# Changing a Minibinder Against an Arabinanase C-terminal Domain Protein

The target is an extracellular endo-alpha-(1->5)-L-arabinanase C-terminal domain-containing protein from Gammaproteobacteria bacterium.

Target sequence: MTLKSIFKLSLISLLLSSSGIFAADNSAVLGQWTLDMSVQGNAVSVDLAITEDGNGLAGTWTGPAGTNTLSGVSFDGDSLSFSMQTQQGTMNVSFELDDNTLDGSLSTPMGDLPIVGKKSS

Starting minibinder sequence: SAALALARRILGNEEAARYILKWFGGFRAMLVLMNGPDLSDPEELRRKFRDFYEWFVRRARRDGYRLPDASDEQIDRLFEALMDEARRQ

Predicted complex (target, then binder):
Amino acid sequence: MTLKSIFKLSLISLLLSSSGIFAADNSAVLGQWTLDMSVQGNAVSVDLAITEDGNGLAGTWTGPAGTNTLSGVSFDGDSLSFSMQTQQGTMNVSFELDDNTLDGSLSTPMGDLPIVGKKSS
Amino acid sequence: SAALALARRILGNEEAARYILKWFGGFRAMLVLMNGPDLSDPEELRRKFRDFYEWFVRRARRDGYRLPDASDEQIDRLFEALMDEARRQ
């Protein structure tokens, strides 16, 4: 190993020793979000809450027609996705995260509905 | 309109009254999307509207409106007025 390789290896080891600080990759999506969409030409706003428990991500979708508990909440650092069980079947939601903005869609049996979200402060 | 007049009286604010009329369309559309086009049980629909009213109040207060507390009877009357207005369209 060259001197540069030994130095790079030591730096990597130091970062790994501090890995507990970097284990919170989900922090970008945790919290409250306001989602905006249009349904049959009507403005709809939804409160999305993303939380973390011992087994991973969870949350709720609270719109004008009621609250849904989220299923299968997944975040890979760029994309956030989840499902909701409804009387009309399973509805899937997927977003791309960019700073404090979510850009994505709700998949329904009648097609995809675009959604834009912003972090509530 | 009778719905707007009642909403104004219950919410104490003209802008809040227009706000609930706007969001009522979204409530109906989202209800159809999530629950299907025909909620035949009037009591279930009334319970859904009470949930919508709570959602609306939370949203309006976040936007800076001061809204009085409303009784269940006032909320039910507002629901009937909004539904009557919608049926005339």

The structures and binding effects described here are all computed; none has been measured.

## Trial 1: p.Phe52Tyr

The first mutation, p.Phe52Tyr, is on the binder's helix 3. It is predicted to destabilize the complex, so the starting design remains the current lead. Phe52 packs against the target's Pro64, and Tyr52 still does. Nearby, Met34 gains a contact with the target's Ala65 while Met30 loses one. The added hydroxyl probably brings a polar group to a greasy contact without finding a partner there.

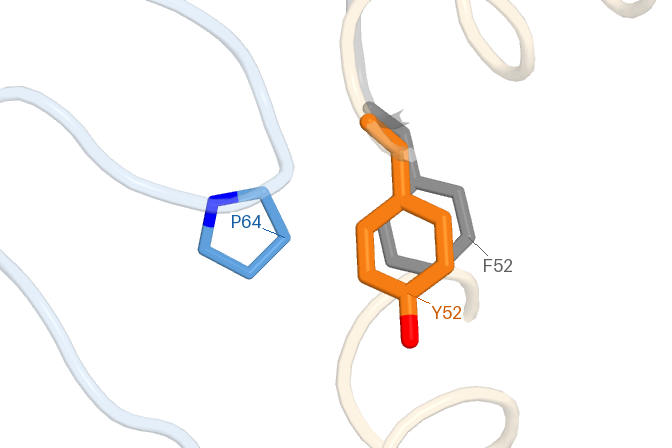
Close-up of p.Phe52Tyr beside the target's Pro64, with the old side chain gray, the new one orange and the target's residues blue. The close-ups each come from a single predicted structure, whose polar contacts are dashed; the text goes by what most predictions agree on, which may be fewer bonds.

## Trial 2: p.Phe27Met and p.Arg58Asp

This trial pairs p.Phe27Met on helix 2 with p.Arg58Asp on helix 3. The pair ranks worse, and the current lead is unchanged. Met27 keeps Phe27's contact with the target's Pro64, but Met30 loses Met37. Arg58 has only marginal contact with Thr62, whereas Asp58 places a negative charge near the target's negatively charged Asp47. That repulsion may contribute, though the two mutations are not separated.

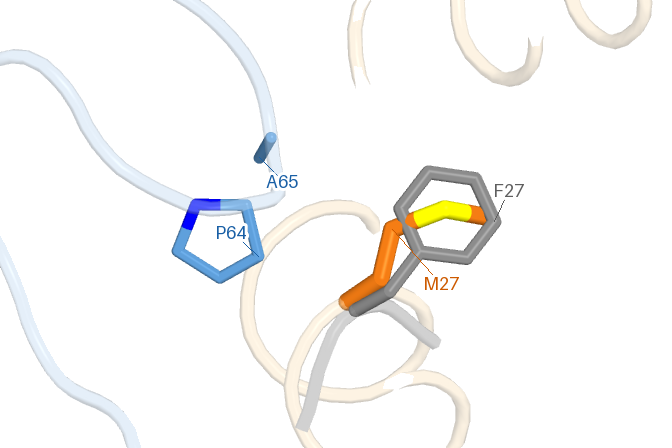
Close-up of p.Phe27Met with the target's Pro64 and Ala65.

## Trial 3: p.Leu33Phe

Here the middle of helix 2 receives a larger side chain, p.Leu33Phe. The modelled interface deteriorates sharply, and the mutation is not kept. Leu33 packs on the target's Val39, Met91 and Thr108. Phe33 keeps all three and adds Leu106 and Leu113, but Met30 loses Met37 and Met34 loses Met84. More contacts at one residue do not make a better predicted complex; the larger ring may disturb its neighbors' packing.

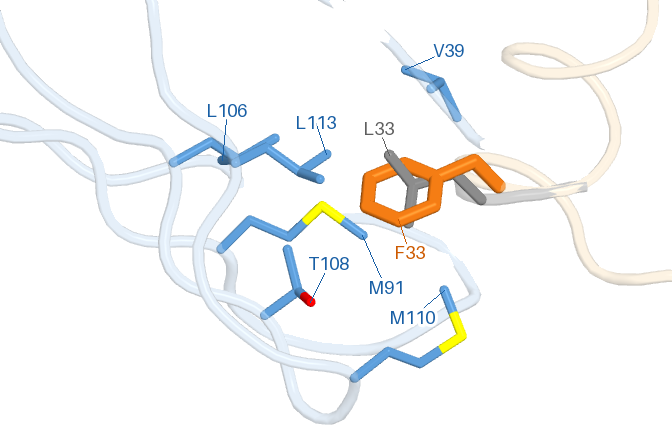
Close-up of p.Leu33Phe among the target's Val39, Met91, Leu106, Thr108 and Leu113.

## Trial 4: p.Ala29Ile

The mutation p.Ala29Ile enlarges a small helix 2 residue. It comes out behind in the prediction, leaving the current lead in place. Both Ala29 and Ile29 pack on the target's Val39 and Asn42. Around them, Met34 gains Ala65 and Trp55 gains a hydrogen bond to Asp47, yet Met30 loses Met37, Pro64 and Ala65. The extra bulk plausibly costs more in neighboring packing than it returns.

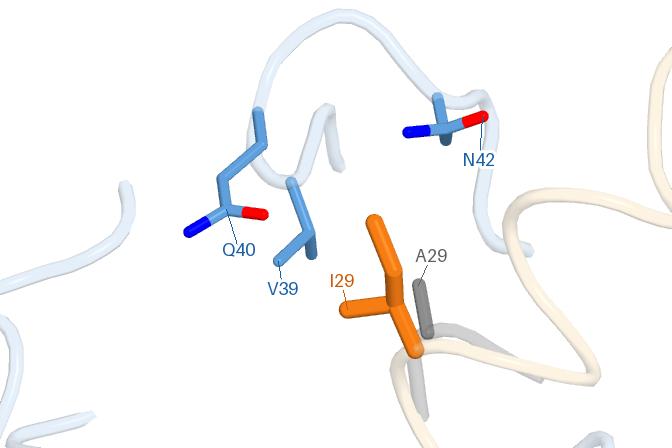
Close-up of p.Ala29Ile near the target's Val39, Gln40 and Asn42.

## Trial 5: p.Met30Trp and p.Leu33Ser

Two helix 2 residues change together: p.Met30Trp and p.Leu33Ser. The double mutant is predicted to bind far worse and is set aside. In the current lead, Met30 reaches the target's Met37, Val44, Pro64 and Ala65, while Leu33 packs on Val39, Met91 and Thr108. Neither replacement is placed reliably by the model, so its new contacts cannot be read. Serine's small, polar side chain is a poor substitute for leucine on a nonpolar surface, but the pair does not show which mutation does the damage.

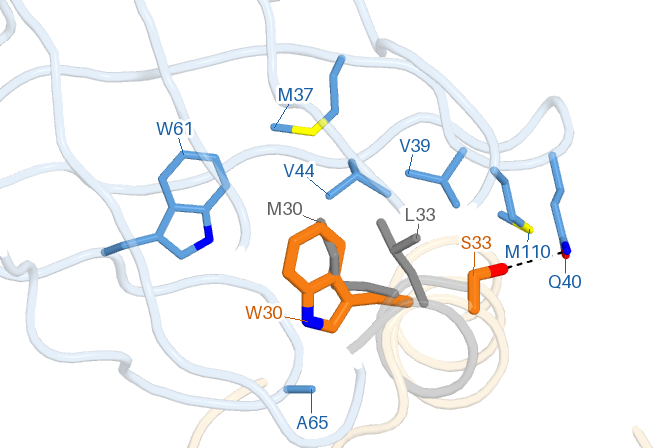
Close-up of p.Met30Trp and p.Leu33Ser, with target residues including Met37, Val39, Val44 and Ala65.

## Trial 6: p.Leu31Trp and p.Lys48Leu

This trial combines p.Leu31Trp on helix 2 with p.Lys48Leu on helix 3. It ranks far worse, so neither mutation is carried forward. Trp31 retains Leu31's packing on the target's Ala65, and Trp55 gains a hydrogen bond to Asp47. Lys48 has only slight contact with Ala65, and Leu48 settles against nothing on the target. These contacts do not explain so large a predicted loss.

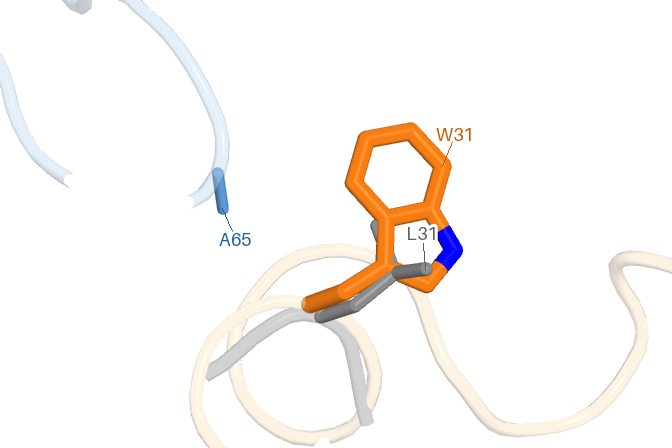
Close-up of p.Leu31Trp at the target's Ala65.

## Trial 7: p.Leu31Ala and p.Leu33His

Both helix 2 leucines are replaced, through p.Leu31Ala and p.Leu33His. The complex is predicted to be strongly destabilized, and the current lead stands. Leu31 packs on the target's Ala65, and Leu33 on Val39, Met91 and Thr108. The new side chains have no dependable modelled position. Losing nonpolar bulk at one site and adding polarity at the other could both hurt, but their shares remain unknown.

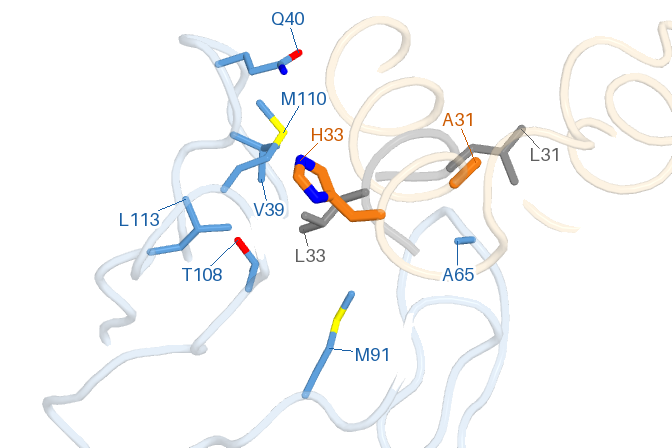
Close-up of p.Leu31Ala and p.Leu33His, with target residues including Val39, Ala65, Met91 and Thr108.

## Trial 8: p.Phe27Trp and p.Ala29Met

Helix 2 now takes two larger side chains, p.Phe27Trp and p.Ala29Met. Together they come out far behind in the prediction and are dropped. Trp27 keeps the packing on the target's Pro64 and adds a hydrogen bond to that residue's backbone. Met29 keeps Val39 and Asn42 and adds Gln40, while Met30 loses Met37. Crowding is a possible cause, since the direct contacts increase, but the pair cannot assign blame.

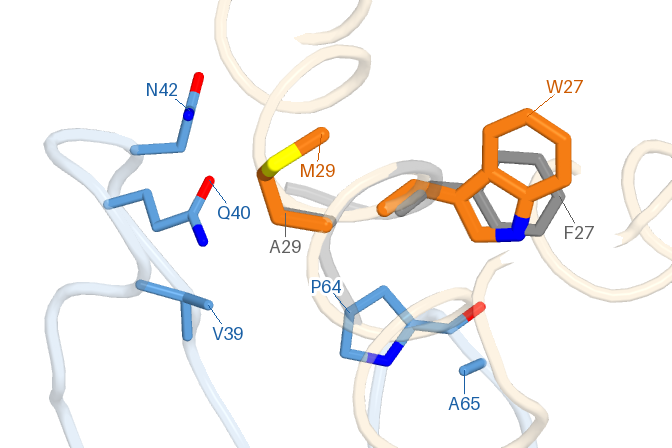
Close-up of p.Phe27Trp and p.Ala29Met with the target's Val39, Gln40, Asn42, Pro64 and Ala65.

## Trial 9: p.Phe27Leu

Position 27 is tested alone with p.Phe27Leu. The mutation is predicted to bind far worse, and Phe27 stays. Leu27 still packs on the target's Pro64, and no other contact changes. The likeliest loss is the aromatic ring, whose broad, flat face suits proline better than leucine's smaller side chain.

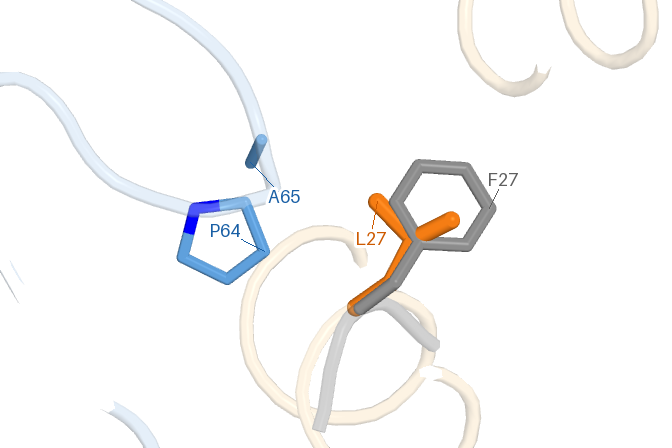
Close-up of p.Phe27Leu facing the target's Pro64 and Ala65.

## Trial 10: p.Gly25Ala and p.Phe27Trp

In this trial p.Phe27Trp returns, now alongside p.Gly25Ala, also on helix 2. The result ranks about level with the current lead, which is retained. Trp27 packs on the target's Pro64 as Phe27 does. Ala25 packs on Asn42, which Gly25 scarcely meets, but Ala29 loses that same residue and Met34 loses Met84. An aromatic side chain is preserved at position 27, which may help explain why this pair is tolerated.

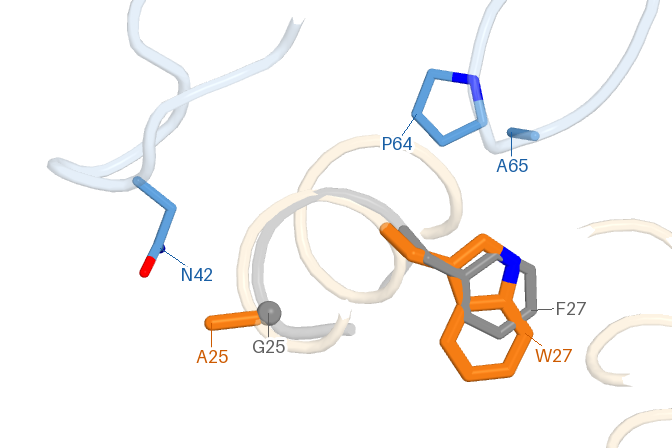
Close-up of p.Gly25Ala and p.Phe27Trp near the target's Asn42, Pro64 and Ala65.

## Trial 11: p.Met34Gln

A polar side chain enters helix 2 through p.Met34Gln. The mutation is predicted to stabilize the complex and becomes part of the current lead. Met34 packs on the target's Met84, Thr86 and Met91; Gln34 keeps the last two. The binder's backbone here, already hydrogen-bonded to the backbone of Gln87, also reaches that of Gln88. Met30 loses Ala65. Glutamine's polarity may suit this partly polar edge of the target better than methionine does.

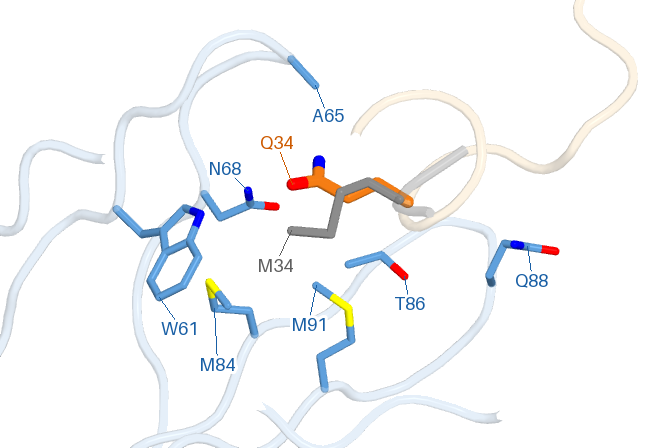
Close-up of p.Met34Gln, with target residues including Met84, Thr86, Gln88 and Met91.

## Trial 12: p.Asn35His and p.Trp55Tyr

With Gln34 in place, p.Asn35His on helix 2 is joined by p.Trp55Tyr on helix 3. The modelled interface deteriorates badly, and both mutations are rejected. His35 keeps Asn35's hydrogen bond to the target's Gln87 and adds packing there. Trp55 packs on Thr62, Gly63 and Pro64 and bonds to the backbone of Thr62; Tyr55 packs only on Thr62 and bonds to the backbone of Ser45. Elsewhere, Gln34 gains a hydrogen bond to Asn68 and Arg59 a salt bridge with Asp36. Reduced packing by the smaller ring may matter, but the pair leaves this open.

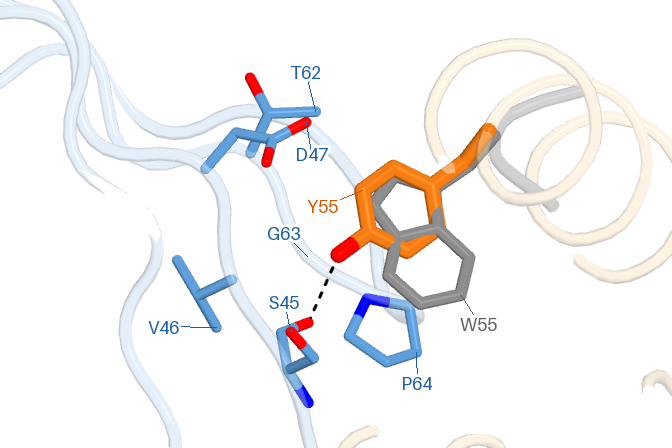
Close-up of p.Trp55Tyr with the target's Ser45, Thr62, Gly63 and Pro64 among the residues drawn.

## Trial 13: p.Trp23Asp and p.Asn35Phe

This helix 2 pair is p.Trp23Asp and p.Asn35Phe. It ranks better, so both mutations join Gln34 in the current lead. Trp23 packs on the target's Ala43, Val44 and Ser45, whereas Asp23 has no stable contact. Phe35 exchanges Asn35's hydrogen bond to Gln87 for packing on that residue, and Arg59 loses its hydrogen bond to Ser45. The new packing by Phe35 may offset the losses, but the gain belongs to the pair, not demonstrably to either mutation.

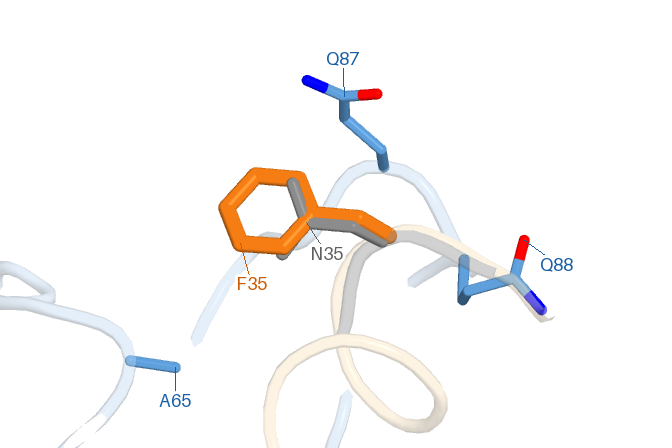
Close-up of p.Asn35Phe against the target's Ala65, Gln87 and Gln88.

## Trial 14: p.Gly25Met

The mutation p.Gly25Met gives helix 2 a long, flexible side chain. It ranks about the same, and the current lead keeps Gly25. Met25, like glycine, only grazes the target's Asn42. Trp55 gains packing on Thr62 and a hydrogen bond to its backbone. With so little direct contact at position 25, a small predicted effect is unsurprising.

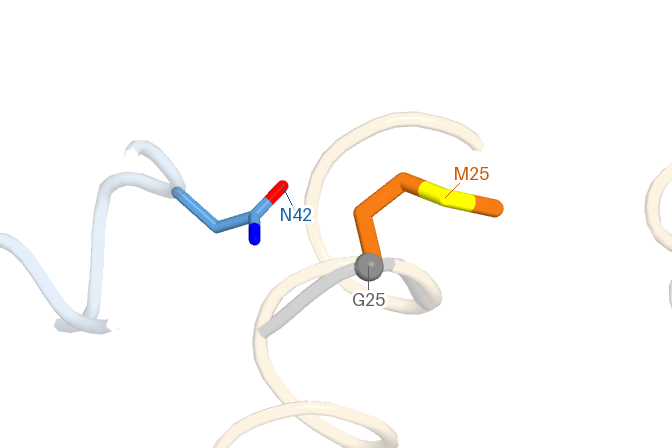
Close-up of p.Gly25Met near the target's Asn42.

## Trial 15: p.Met30Tyr and p.Phe52Val

Here p.Met30Tyr on helix 2 accompanies p.Phe52Val on helix 3. The pair is predicted to destabilize the complex severely and is discarded. Met30 packs on the target's Val39, Val44 and Pro64; Phe52 also packs on Pro64. The model gives neither new side chain a trustworthy position. Replacing flexible methionine with a rigid ring and removing the ring at position 52 are both plausible problems, but they are not isolated.

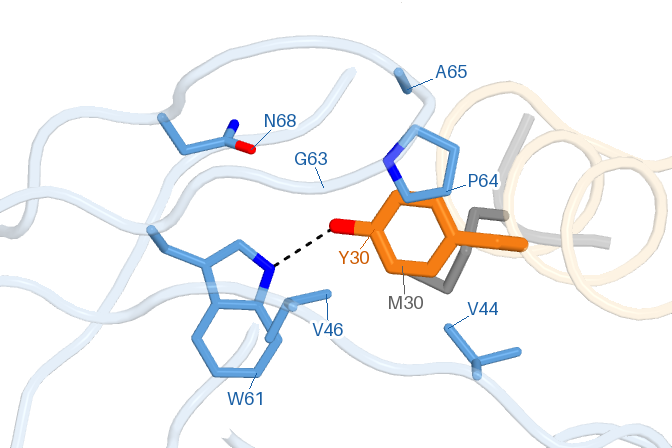
Close-up of p.Met30Tyr, with the target's Val44, Pro64 and Ala65 among the residues drawn.

## Trial 16: p.Ala29Tyr

Position 29 receives a large aromatic residue, p.Ala29Tyr. It is predicted to bind far worse, so Ala29 remains. Tyr29 keeps the target's Val39 but exchanges Asn42 for Gln40, and Met30 loses Val39. As a much larger side chain, tyrosine probably fits poorly where alanine sits close to the target.

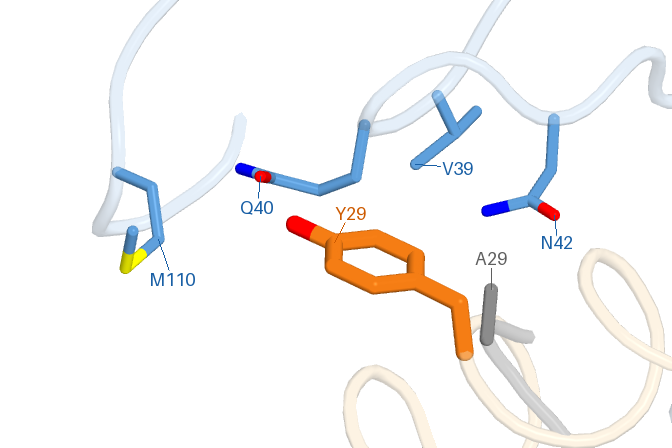
Close-up of p.Ala29Tyr near the target's Val39, Gln40 and Asn42.

## Trial 17: p.Trp55Tyr and p.Phe79Gly

The helix 3 mutation p.Trp55Tyr returns, paired with p.Phe79Gly on helix 4. The prediction is nearly unchanged, and the current lead is kept. Tyr55 retains Trp55's packing on the target's Gly63 and Pro64, adds Thr62, and hydrogen-bonds to the backbone of Ser45. Neither Phe79 nor Gly79 has a lasting target contact. Tyrosine's ring and polar hydroxyl may together compensate for tryptophan's greater size.

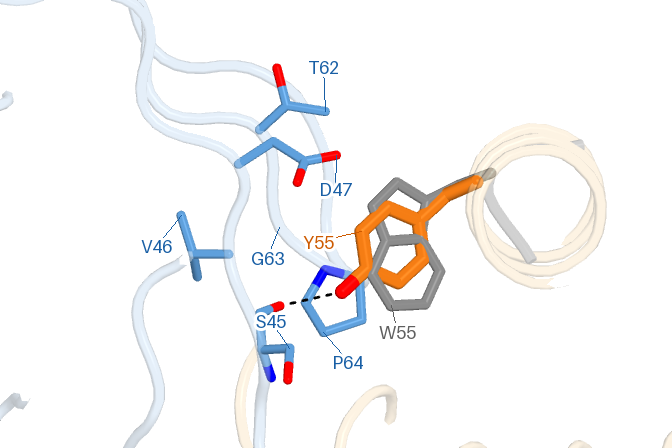
Close-up of p.Trp55Tyr beside the target's Ser45, Thr62, Gly63 and Pro64.

## Trial 18: p.Ala29Ser and p.Phe52Ile

This trial joins p.Ala29Ser on helix 2 to p.Phe52Ile on helix 3. It comes out far behind in the prediction, and neither mutation is adopted. Ala29 packs on the target's Val39 and Asn42, and Phe52 on Pro64. The replacements lack a reliable modelled placement. Serine adds polarity and isoleucine removes an aromatic ring; either could contribute to the loss.

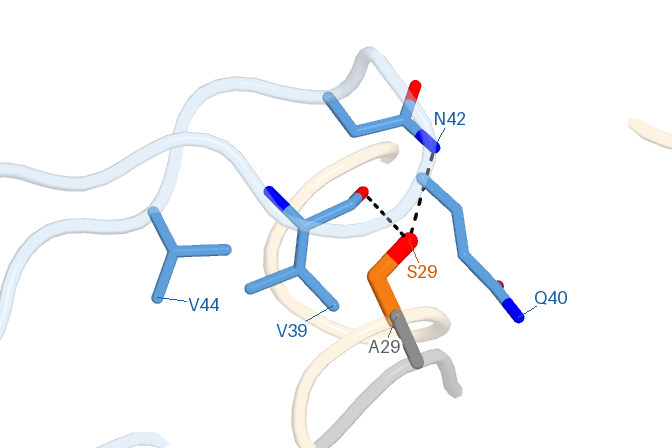
Close-up of p.Ala29Ser, with target residues including Val39, Gln40, Asn42 and Val44.

## The Final Design

The overall best design carries p.Met34Gln, p.Trp23Asp and p.Asn35Phe, and is predicted to bind better than the starting design.

Final minibinder sequence: SAALALARRILGNEEAARYILKDFGGFRAMLVLQFGPDLSDPEELRRKFRDFYEWFVRRARRDGYRLPDASDEQIDRLFEALMDEARRQ

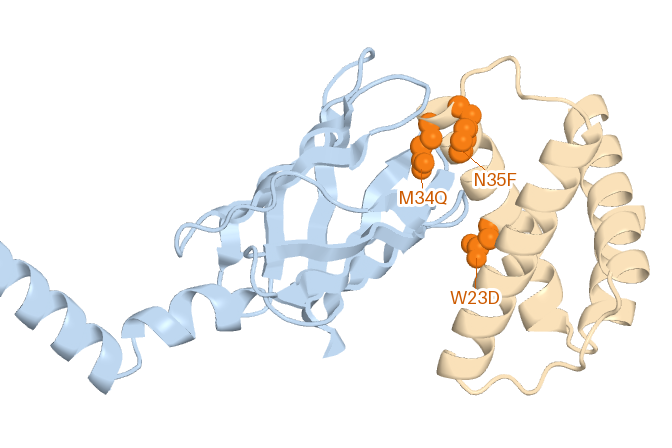
The whole final complex, with the target pale blue, the binder pale orange and the side chains that differ from the start shown as orange spheres.

## What This Target Wants from a Binder

The predictions favor a nonpolar helix 2 face with closely matched sizes. Position 29 wants a small side chain: isoleucine and tyrosine each fare worse alone, and methionine and serine fail within pairs. Leucine is the best residue tried at 33, where phenylalanine alone is too costly; serine and histidine also fail, though in pairs. Keeping Met30 and Leu31 is prudent, but their replacements were never tested alone.

Around the target's Pro64, aromatic side chains are favored. Phe27 outperforms leucine clearly, while tryptophan is tolerated in one pair and not in another. Phe52 is preferred to tyrosine, and its aliphatic replacements appear only in failed pairs. Trp55 may be exchangeable for tyrosine, but that evidence is mixed.

Near the target's Thr86, Gln87 and Gln88, glutamine at 34 is favored. Phenylalanine at 35 looks promising, though its benefit is tied to Asp23. Position 25 appears permissive. Arg59 and Arg62 form modelled salt bridges with the target's Asp47 in the final design, so positive charge suits that area and added negative charge is best avoided. Above all, avoid choosing a larger side chain merely because it touches more of the target.